# Editing an antibody Fv against UniProt O27280

Target, the protein with UniProt accession O27280: MDSMNVPEVLEIKRIVEESESVKTFIFSWDFRREVRPGQFVMVWDFRDEKPMSVSLIDPVRSEIGISIRRVGEFTDRVHGLSEGDLLGIRGPYGRGFELMGRDILLVGGGIGMAPLAALADEATARGMRVDALVAARTADELLFLDRLEAAGVNISTCTDDGSCGFKGFAHERLLTLEENHDMAAVCGPEPMMFQVMRILDERDVPAQLSLERYMKCAVGICGQCCLDDTGFRVCAEGPVFWSQELSRVREFGRYRRDPAGRRVPW

Starting Fv, numbered sequentially along each chain: VH: QVQLVQSGAEVKKPGSSVKVSCKASGGTFRSYAISWVRQAPGQGLEWMGRIIPRFGKANYAQKFQGRVTITADKSTSTAYMELSSLRSEDTAVYYCARDDQYEGYFDPWGQGTAVTVSS VL: DIQMTQSPSSLSASVGDRVTITCRASQSISSYLNWYQQKPGKAPKLLIYAASSLQSGVPSRFSGSGSGTDFTLTITSLQPEDFATYYCQQSYDTPRTFGQGTKVEIK

The predicted pose of the binder on its target:
Amino acid sequence: MDSMNVPEVLEIKRIVEESESVKTFIFSWDFRREVRPGQFVMVWDFRDEKPMSVSLIDPVRSEIGISIRRVGEFTDRVHGLSEGDLLGIRGPYGRGFELMGRDILLVGGGIGMAPLAALADEATARGMRVDALVAARTADELLFLDRLEAAGVNISTCTDDGSCGFKGFAHERLLTLEENHDMAAVCGPEPMMFQVMRILDERDVPAQLSLERYMKCAVGICGQCCLDDTGFRVCAEGPVFWSQELSRVREFGRYRRDPAGRRVPW
Amino acid sequence: QVQLVQSGAEVKKPGSSVKVSCKASGGTFRSYAISWVRQAPGQGLEWMGRIIPRFGKANYAQKFQGRVTITADKSTSTAYMELSSLRSEDTAVYYCARDDQYEGYFDPWGQGTAVTVSS
Amino acid sequence: DIQMTQSPSSLSASVGDRVTITCRASQSISSYLNWYQQKPGKAPKLLIYAASSLQSGVPSRFSGSGSGTDFTLTITSLQPEDFATYYCQQSYDTPRTFGQGTKVEIK
């Protein structure tokens, strides 16, 4: 067994309550295993293992943070843990975001803001100007606002129900923003990312988008994370793709596949 | 520009209780923890405990365990600290402060509530 | 509990002087160290968080340094409004604990 693919059992150092449904779990981390924004880890609760986004990368303190939304049995069990409890972590895996230029736009939906929060920290540390469009269904689900503000990020919000900021979808809010950026980074529900990608492509803004697919091995062997048409493995060639890579993928934004491989609409 | 506004000064007898309020204006508590810190006359700062208002969970310093109760009312954006079985050494100014969950600094602070316990 | 020890407990300095205050933790606290200024009759005011990060609106003559157990607050070119008591505070663990304070008097 490859030593990089064996979970390391780590103690939960701190838990940050991000929302009703989202917690960030902070661990000590040996940065000889380098971590980049947009990469993911596999989190093992000694029963099941699931991919999770890294939302905090702090080499100075030797810490990482992993943000987890409560959506089912595995995440319910993890949310029931306390500081001092143990989790297994293997990784990081995948291709992270690449920064370019001086002005970046972040567009995040729900938990998709997690890898973008890590990217925002890196971009601001490099002296870039960072604009973030933070989207959720309701005000209560808007994530990382205080953290982003403290980092000097210029924040716009939108909520489906209008409870905070613009009422509507992220791509609708984006149409009302008249800014040119050197690049964009996008993560969230795939239908949102597809619509946002279309607008950014029309504006000739280079965009990187982070995809989620079902994962089992996380190292590119089992093929469970493959995209239709290209055969790209999200865990190996992604999860971060350039918009031009995704433009050749008919599946993106239009349908998904269940574990049995059946085409299911978004 | 969140501000924390505390209830007014109180004079209490030994053995009684005091309940100090801390109301957020210009915002809500939803994304913040609230800590309580006291300062006896001429003395330094002493952390008493904190609450994460969204979950209603409180943590207390061991010294105050059993005498302090910290609560929050999300609908009014108000936190409360109740200290029971008052003694003369509980005479102090009591502060609330917004508690950053990541870095753990306190900013902003309430204006303070003077509590005098005299026999 | 993590004990925080400040040095000195008081000092006198003139306008324009460089002032240095130290804070020692009883165990490593990484960079989870914050500094506050308190004037008589007022609530404390955050100056520095994360050992070295300057809070918005705080003059650049204030700076912080250190990690692990030993930390320093420096005031370059002391001003009349800087006379106050200064506290360090660790946020590494609960209970949160403060140093005993350093009183800076302008002379």
């Amino acid at each position: 067994m490859d030593s990089m693919n064996v979970p390391e059992v780590l103690e939960i150092k701190r838990i940050v309550e991000e929302s009703e449904s989202v917690k960030t779990f902070i661990f000590s981390w040996d940065f000889r295993r380098e971590v980049r924004p947009g990469q993911f880890v596999m989190v093992w609760d000694f029963r099941d293992e699931k991919p999770m986004s890294v939302s905090l990368i702090d080499p100075v303190r030797s810490e990482i943070g992993i943000s987890i939304r409560r959506v089912g049995e595995f995440t319910d069990r993890v949310h029931g843990l306390s500081e001092g409890d143990l989790l297994g972590i293997r990784g990081p895996y995948g291709r992270g975001f690449e920064l370019m230029g001086r002005d970046i736009l972040l567009v995040g939906g729900g938990i998709g803001m997690a890898p973008l929060a890590a990217l925002a920290d890196e971009a601001t540390a490099r002296g870039m100007r960072v604009d973030a469009l933070v989207a959720a269904r309701t005000a209560d689900e808007l994530l990382f606002l205080d953290r982003l503000e403290a980092a000097g990020v210029n924040i716009s919000t939108c909520t489906d129900d209008g409870s905070c900021g613009f009422k509507g979808f992220a791509h609708e809010r984006l149409l009302t923003l008249e800014e040119n950026h050197d690049m964009a980074a996008v993560c969230g529900p795939e239908p949102m990312m597809f619509q946002v990608m279309r607008i950014l492509d029309e504006r000739d803004v280079p965009a990187q988008l982070s995809l989620e697919r079902y994962m089992k091995c996380a190292v590119g062997i089992c093929g469970q994370c493959c995209l239709d048409d290209t055969g790209f493995r999200v865990c190996a060639e992604g999860p971060v793709f350039w918009s031009q890579e995704l433009s050749r993928v008919r599946e993106f934004g239009r349908y998904r596949r269940d574990p049995a491989g059946r085409r299911v609409p978004w | 520009q969140v501000q924390l506004v505390q209830s007014g000064a109180e004079v209490k007898k030994p053995g009684s209780s005091v309940k100090v309020s801390c109301k957020a204006s210009g915002g809500t508590f939803r994304s913040y923890a609230i800590s309580w810190v006291r300062q006896a006359p001429g003395q330094g700062l002493e952390w008493m405990g904190r609450i994460i208002p969204r979950f209603g969970k409180a943590n207390y310093a061991q010294k105050f365990q059993g005498r302090v109760t910290i609560t929050a009312d999300k609908s009014t954006s108000t936190a409360y600290m109740e200290l029971s079985s008052l003694r003369s050494e509980d005479t102090a100014v009591y502060y609330c402060a917004r508690d950053d969950q990541y870095e753990g600094y306190f900013d902003p602070w309430g204006q303070g509530t003077a509590v005098t316990v005299s026999s | 509990d993590i004990q925080m020890t400040q040095s000195p407990s008081s000092l006198s300095a003139s306008v324009g002087d460089r002032v240095t205050i130290t804070c020692r933790a009883s165990q490593s606290i990484s960079s989870y160290l914050n500094w506050y200024q308190q004037k008589p009759g007022k609530a404390p005011k955050l100056l520095i968080y994360a050992a070295s990060s300057l809070q918005s609106g705080v003059p650049s003559r204030f700076s912080g340094s250190g990690s692990g157990t030993d930390f320093t607050l420096t005031i370059t070119s002391l001003q009349p409004e800087d006379f106050a008591t200064y506290y360090c505070q660790q946020s590494y663990d609960t209970p949160r604990t403060f140093g005993q304070g350093t009183k800076v008097e302008i002379k």

All structures and binding outcomes here are computed predictions, not measurements.

## VH threonine 28 to isoleucine, VL asparagine 34 to serine

Neither original residue steadily touches the target. These edits yield a mutant predicted to grip far less firmly than its parent, the starting design.

VH Ile28 meets target Leu145 and Cys164, but the pose shifts and VH Gln101 loses its hydrogen bond to the target's Glu17 backbone. The new hydrophobic contact may pull the binder out of position.

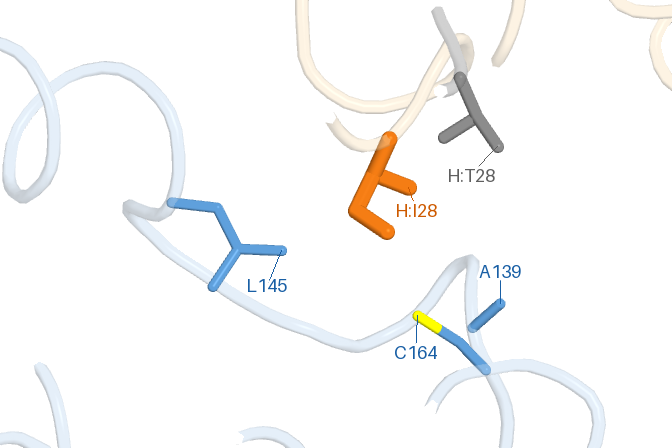
VH threonine 28 to isoleucine near target Ala139, Leu145 and Cys164, with the old binder laid onto the new pose (old side chain gray, new orange, target blue). In every panel, a dashed line is a polar contact in that particular model; the text goes by what most predictions agree on, which may be fewer bonds.

## VH lysine 57 to arginine, tyrosine 105 to tryptophan; VL asparagine 34 to serine, tyrosine 92 to aspartate

Of these four, only VL Tyr92 has a steady contact, against target Lys13. The mutant should, by prediction, come out ahead, and it becomes the parent.

VH Arg57 forms a salt bridge with target Glu17, VL Asp92 with target Lys13, and the unedited VH Arg30 with target Glu149. Charge pairing plausibly outweighs the like charges nearby, though no single edit can take the credit.

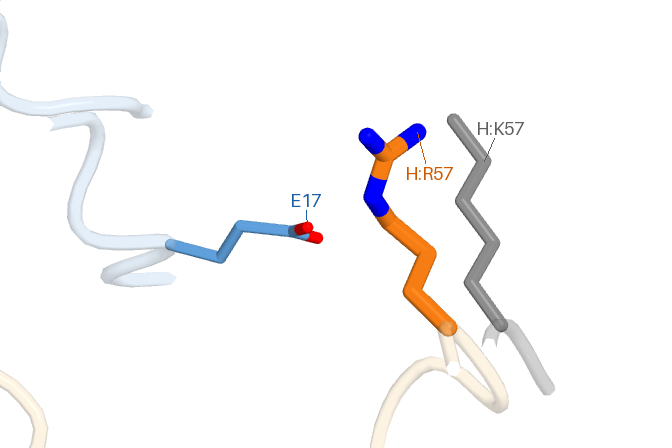
VH lysine 57 to arginine beside target Glu17.

## VH tyrosine 32 to lysine, glutamine 101 to glycine

VH Tyr32 rests against target Asp146, while VH Gln101 touches target Val16 and bonds to the Glu17 backbone. With these edits, the binder is expected to bind far less tightly than the parent.

No reliable pose emerges, so new contacts cannot be read. Glycine may both remove an anchor and loosen CDR-H3.

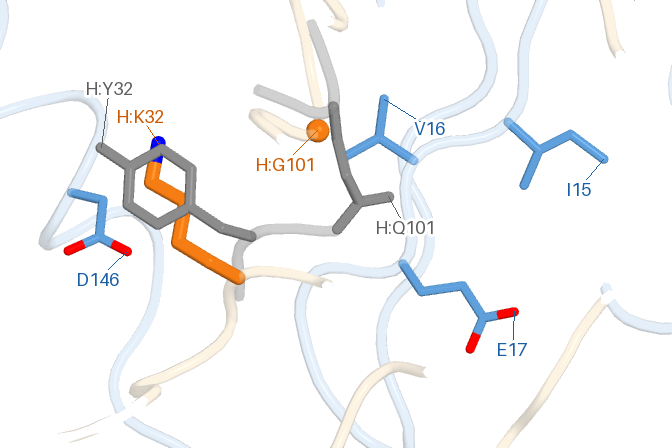
VH glutamine 101 to glycine and tyrosine 32 to lysine, with target Val16, Glu17 and Asp146.

## VH arginine 30 to glycine, alanine 33 to glycine, tryptophan 105 to histidine

VH Arg30 forms salt bridges with target Asp146 and Glu149; the other two lack steady contacts. The prediction is that these edits strengthen binding, and all three carry forward.

VH Gly30 only grazes target Asp146, and VH Ile52 leaves target Glu17, while the VL Asp92 backbone gains a bond to target Arg14. These contacts do not readily explain the improvement.

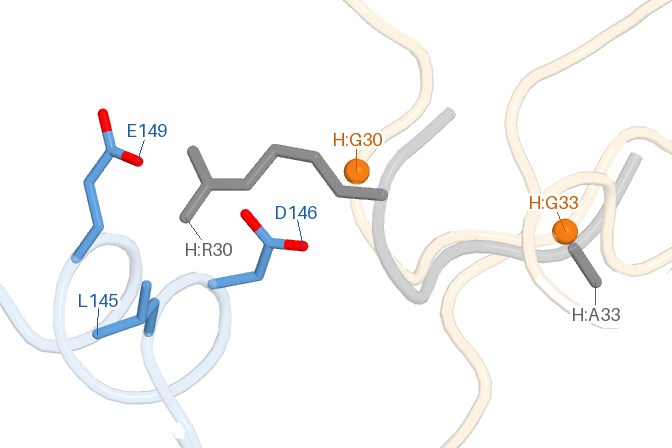
VH arginine 30 to glycine and alanine 33 to glycine, with target Leu145, Asp146 and Glu149.

## VH glycine 30 to arginine, arginine 57 to tyrosine

VH Gly30 brushes target Asp146, and VH Arg57 pairs with target Glu17. The edits make predicted binding much weaker, so the parent stays.

VH Tyr57 finds no steady partner, VH Arg30 forms no salt bridge, and VH Ser31 and Tyr32 release target Asp146. Losing the positive charge facing Glu17 may unsettle both loops.

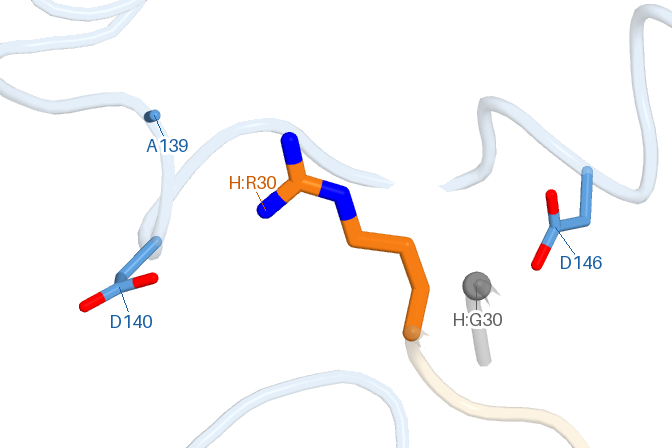
VH glycine 30 to arginine, with target Ala139, Asp140 and Asp146.

## VH glycine 30 to arginine, aspartate 100 to alanine

VH Gly30 scarcely reaches target Asp146, and VH Asp100 has no steady contact. Once edited, the Fv becomes a weaker binder in the model, and the parent is kept.

VH Arg30 regains its bridges to target Asp146 and Glu149, while VH Ala100 holds nothing. The contacts leave the loss unexplained; perhaps the aspartate supports the shape of CDR-H3.

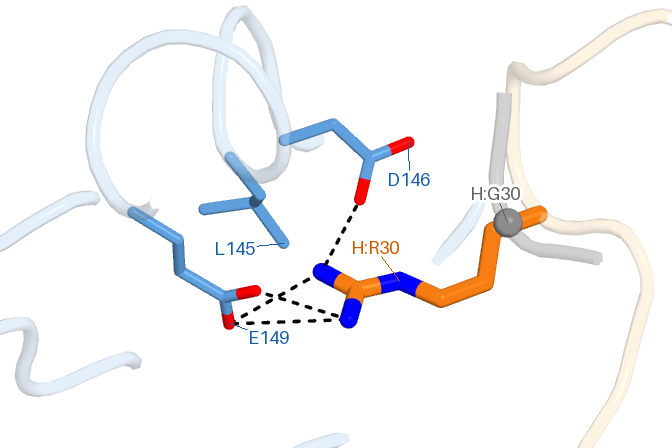
VH glycine 30 to arginine, with target Leu145, Asp146 and Glu149.

## VH glycine 30 to arginine, serine 31 to threonine, phenylalanine 55 to threonine

VH Gly30 grazes target Asp146, VH Ser31 hydrogen-bonds to it, and VH Phe55 covers target Glu17, Ser19 and Glu20. This mutant is predicted to grip about as firmly as the parent, which stays.

VH Arg30 makes both salt bridges, VH Thr31 keeps serine's bonds, and VH Thr55 bonds to target Glu17. However, VL Asp92 loses target Lys13 and Arg14, so gains and losses may cancel.

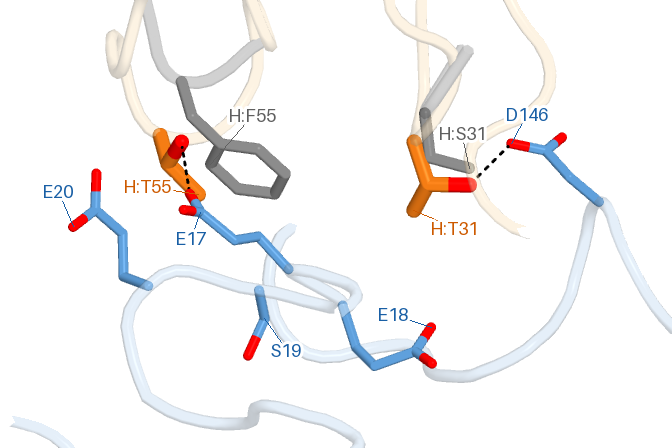
VH phenylalanine 55 to threonine and serine 31 to threonine, with target Glu17, Ser19, Glu20 and Asp146.

## VH glycine 30 to arginine, VL tyrosine 32 to tryptophan

VH Gly30 skims target Asp146. VL Tyr32 lies against target Arg14, Arg61 and Glu63, hydrogen-bonding to Arg14 and Glu63. If tested, this mutant is expected to fall far behind the parent.

VH Arg30 makes its bridges, and VL Trp32 keeps the packing but neither hydrogen bond. VL Ser31 also loses target Arg61. Tyrosine's hydroxyl probably suits this charged patch better than a larger ring does.

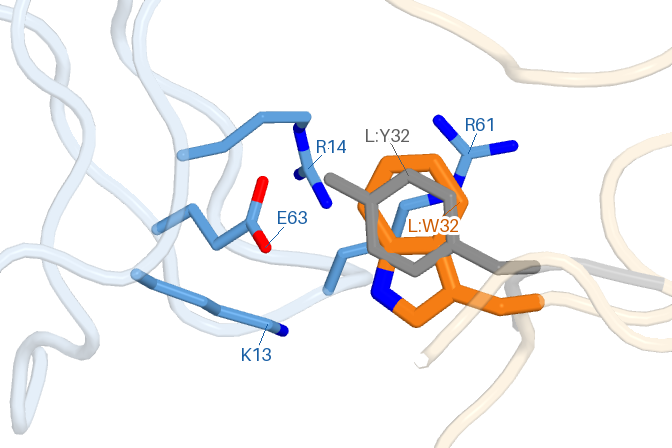
VL tyrosine 32 to tryptophan, with target Lys13, Arg14, Arg61 and Glu63.

## VH glycine 30 to arginine, aspartate 100 to tyrosine

The old residues offer only glycine's light touch on target Asp146. With these edits, the binder is expected to bind much less tightly than the parent.

VH Tyr100 reaches target Ala150, VH Arg30 turns toward target Ala139 and Asp140, and VH Ser31 and Tyr32 lose target Asp146. The bulky new ring may displace CDR-H1.

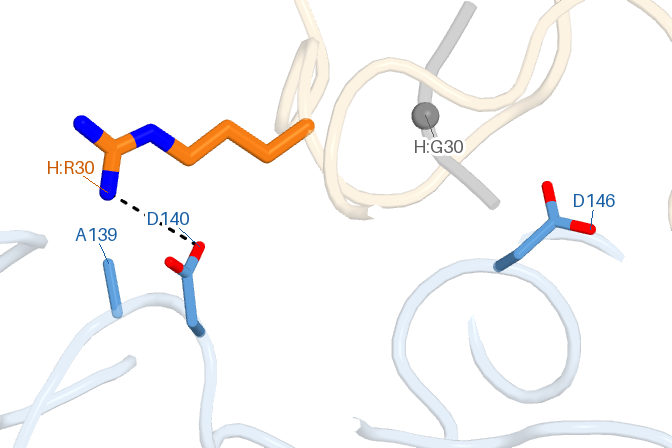
VH glycine 30 to arginine, with target Ala139, Asp140 and Asp146.

## VH glycine 30 to arginine, serine 31 to threonine; VL serine 30 to asparagine

VH Gly30 brushes target Asp146, VH Ser31 bonds to it, and VL Ser30 just reaches target Arg61. The prediction is that these edits slightly strengthen binding, making this mutant the parent.

VH Arg30 bridges target Asp146 and Glu149, and VH Thr31 retains serine's bonds. VL Asn30 lies against target Arg61 and bonds to its backbone. The amide's longer reach may help, although its effect is not isolated.

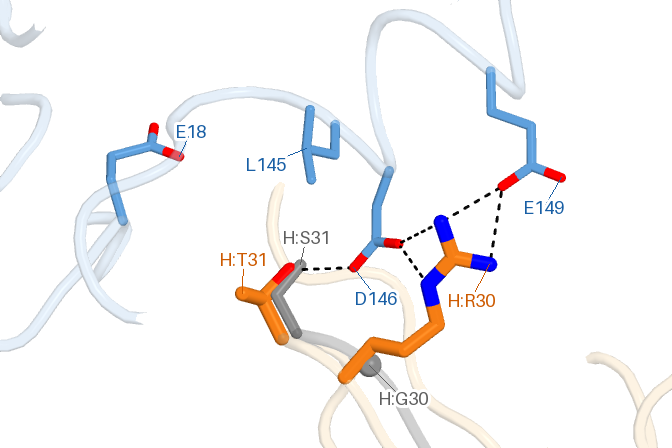
VH serine 31 to threonine and glycine 30 to arginine, with target Glu18, Leu145, Asp146 and Glu149.

## VH threonine 31 to serine; VL asparagine 30 to serine, serine 56 to threonine

VH Thr31 bonds to target Asp146 and VL Asn30 to target Arg61; VL Ser56 has no steady partner. These edits make predicted binding slightly weaker than the parent's.

VH Ser31 keeps the bonds and VL Thr56 stays unengaged, but VL Ser30 hardly touches target Arg61, which may explain the small loss.

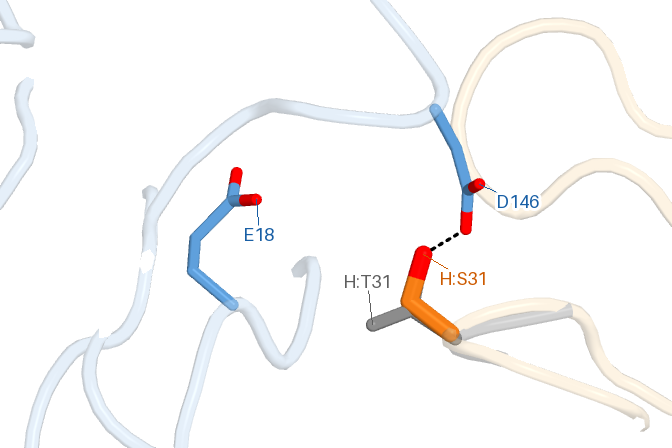
VH threonine 31 to serine, with target Glu18 and Asp146.

## VL alanine 50 to glutamine

VL Ala50 grazes target Arg61. Once glutamine is introduced, the modelled binder is neither clearly tighter nor weaker, and the parent stays.

VL Gln50 makes the same faint contact, so its extra length appears to add little.

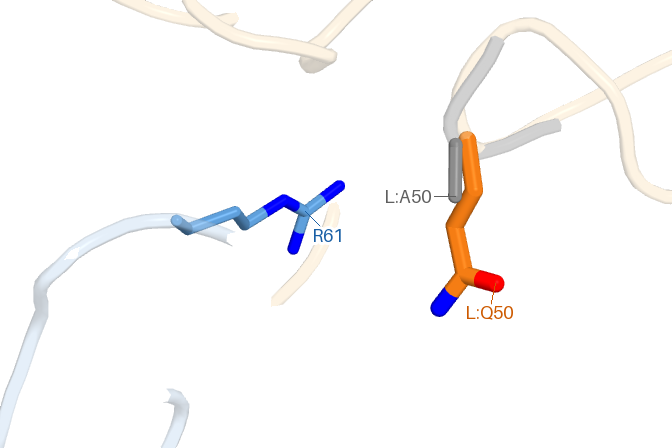
VL alanine 50 to glutamine beside target Arg61.

## VH threonine 31 to serine, arginine 54 to valine; VL asparagine 30 to serine

VH Arg54 lies against target Asp140 and bonds to its backbone, while VH Thr31 and VL Asn30 hold target Asp146 and Arg61, respectively. The mutant is predicted to grip far less firmly than the parent.

VH Val54 has no steady contact, both serines only skim the target, and VH Arg30 loses its bridges. The serine edits cost little earlier, so the short, nonpolar valine is the likeliest cause.

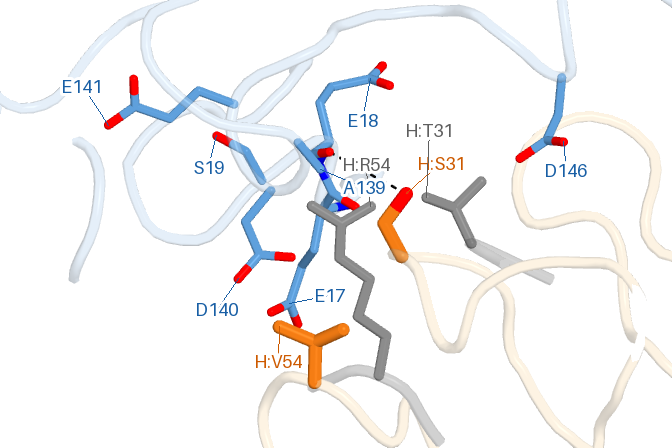
VH arginine 54 to valine and threonine 31 to serine, with target Glu17, Glu18, Asp140 and Asp146.

## VH tyrosine 32 to phenylalanine, phenylalanine 55 to tyrosine, glutamine 101 to methionine

VH Tyr32 touches target Asp146; VH Phe55 covers target Glu17, Ser19 and Glu20; VH Gln101 holds target Val16 and the Glu17 backbone. If tested, this mutant is expected to finish far behind the parent.

VH Tyr55 bonds to target Glu17, but VH Met101 keeps only the Val16 contact. VH Phe32 nearly loses target Asp146, and VH Arg30 swings to target Asp140. Removing polar groups may be responsible, but the edits cannot be separated.

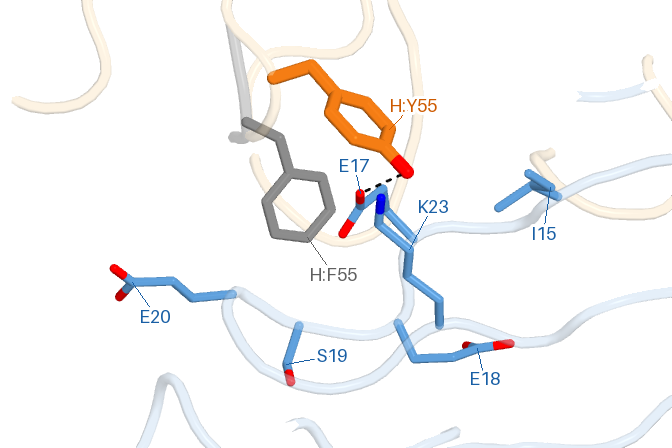
VH phenylalanine 55 to tyrosine, with target Glu17, Ser19, Glu20 and Lys23.

## VH threonine 31 to serine, aspartate 100 to valine; VL asparagine 30 to serine

VH Thr31 holds target Asp146, VL Asn30 holds target Arg61, and VH Asp100 has no steady partner. With these edits, the binder is expected to bind far less tightly than the parent.

VH Ser31 keeps its bonds, VL Ser30 loosens, and VH Val100 engages nothing, which hardly explains so large a loss. Alanine, tyrosine and valine at VH 100 all accompany predicted losses, suggesting a structural role for aspartate.

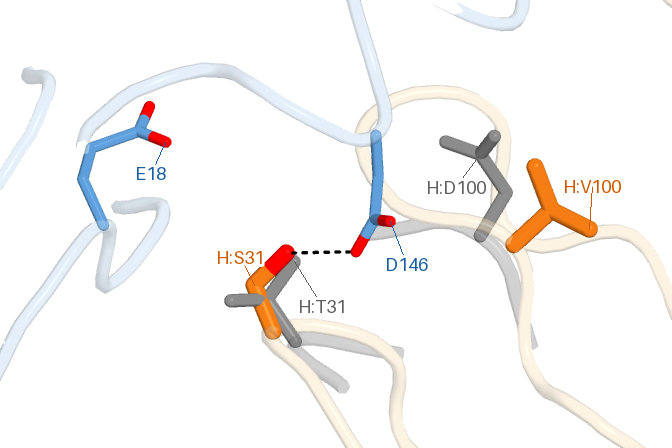
VH threonine 31 to serine and aspartate 100 to valine, with target Glu18 and Asp146.

## The resulting design

The best design is the tenth mutant, predicted to bind far better than the start. In VH it changes serine 31 to threonine, alanine 33 to glycine, lysine 57 to arginine and tyrosine 105 to histidine. In VL it changes serine 30 to asparagine, asparagine 34 to serine and tyrosine 92 to aspartate.

Its sequence: VH: QVQLVQSGAEVKKPGSSVKVSCKASGGTFRTYGISWVRQAPGQGLEWMGRIIPRFGRANYAQKFQGRVTITADKSTSTAYMELSSLRSEDTAVYYCARDDQYEGHFDPWGQGTAVTVSS VL: DIQMTQSPSSLSASVGDRVTITCRASQSINSYLSWYQQKPGKAPKLLIYAASSLQSGVPSRFSGSGSGTDFTLTITSLQPEDFATYYCQQSDDTPRTFGQGTKVEIK

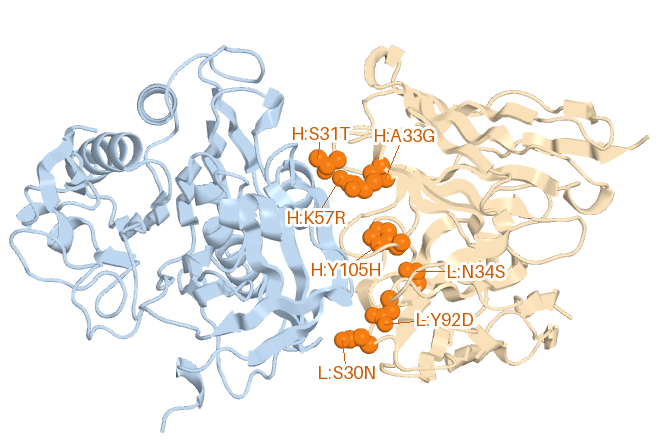
The final complex, with the target pale blue, the binder pale orange and changed side chains as orange spheres.

## What this target wants

The predictions favor matched charges and hydrogen bonds. The target's acidic residues suit VH Arg57 at Glu17, VH Arg54 at Asp140, and a small hydroxyl side chain at VH 31 beside Asp146. VH Arg30 adds salt bridges, though glycine is tolerated there. In CDR-H3, VH Gln101 holds the target's Glu17 backbone. Two unedited neighbors also carry the interface: VH Tyr102 against target Val16, Glu18, Ile26 and Arg147, and VH Glu103 paired with target Arg61.

In VL, the predictions favor Asp92 facing target Lys13, polar Asn30 and Ser31 at target Arg61, and Tyr32 bonding to target Glu63. They argue against trading these polar anchors for hydrophobic bulk, and against replacing VH Asp100 merely because it lacks a target contact.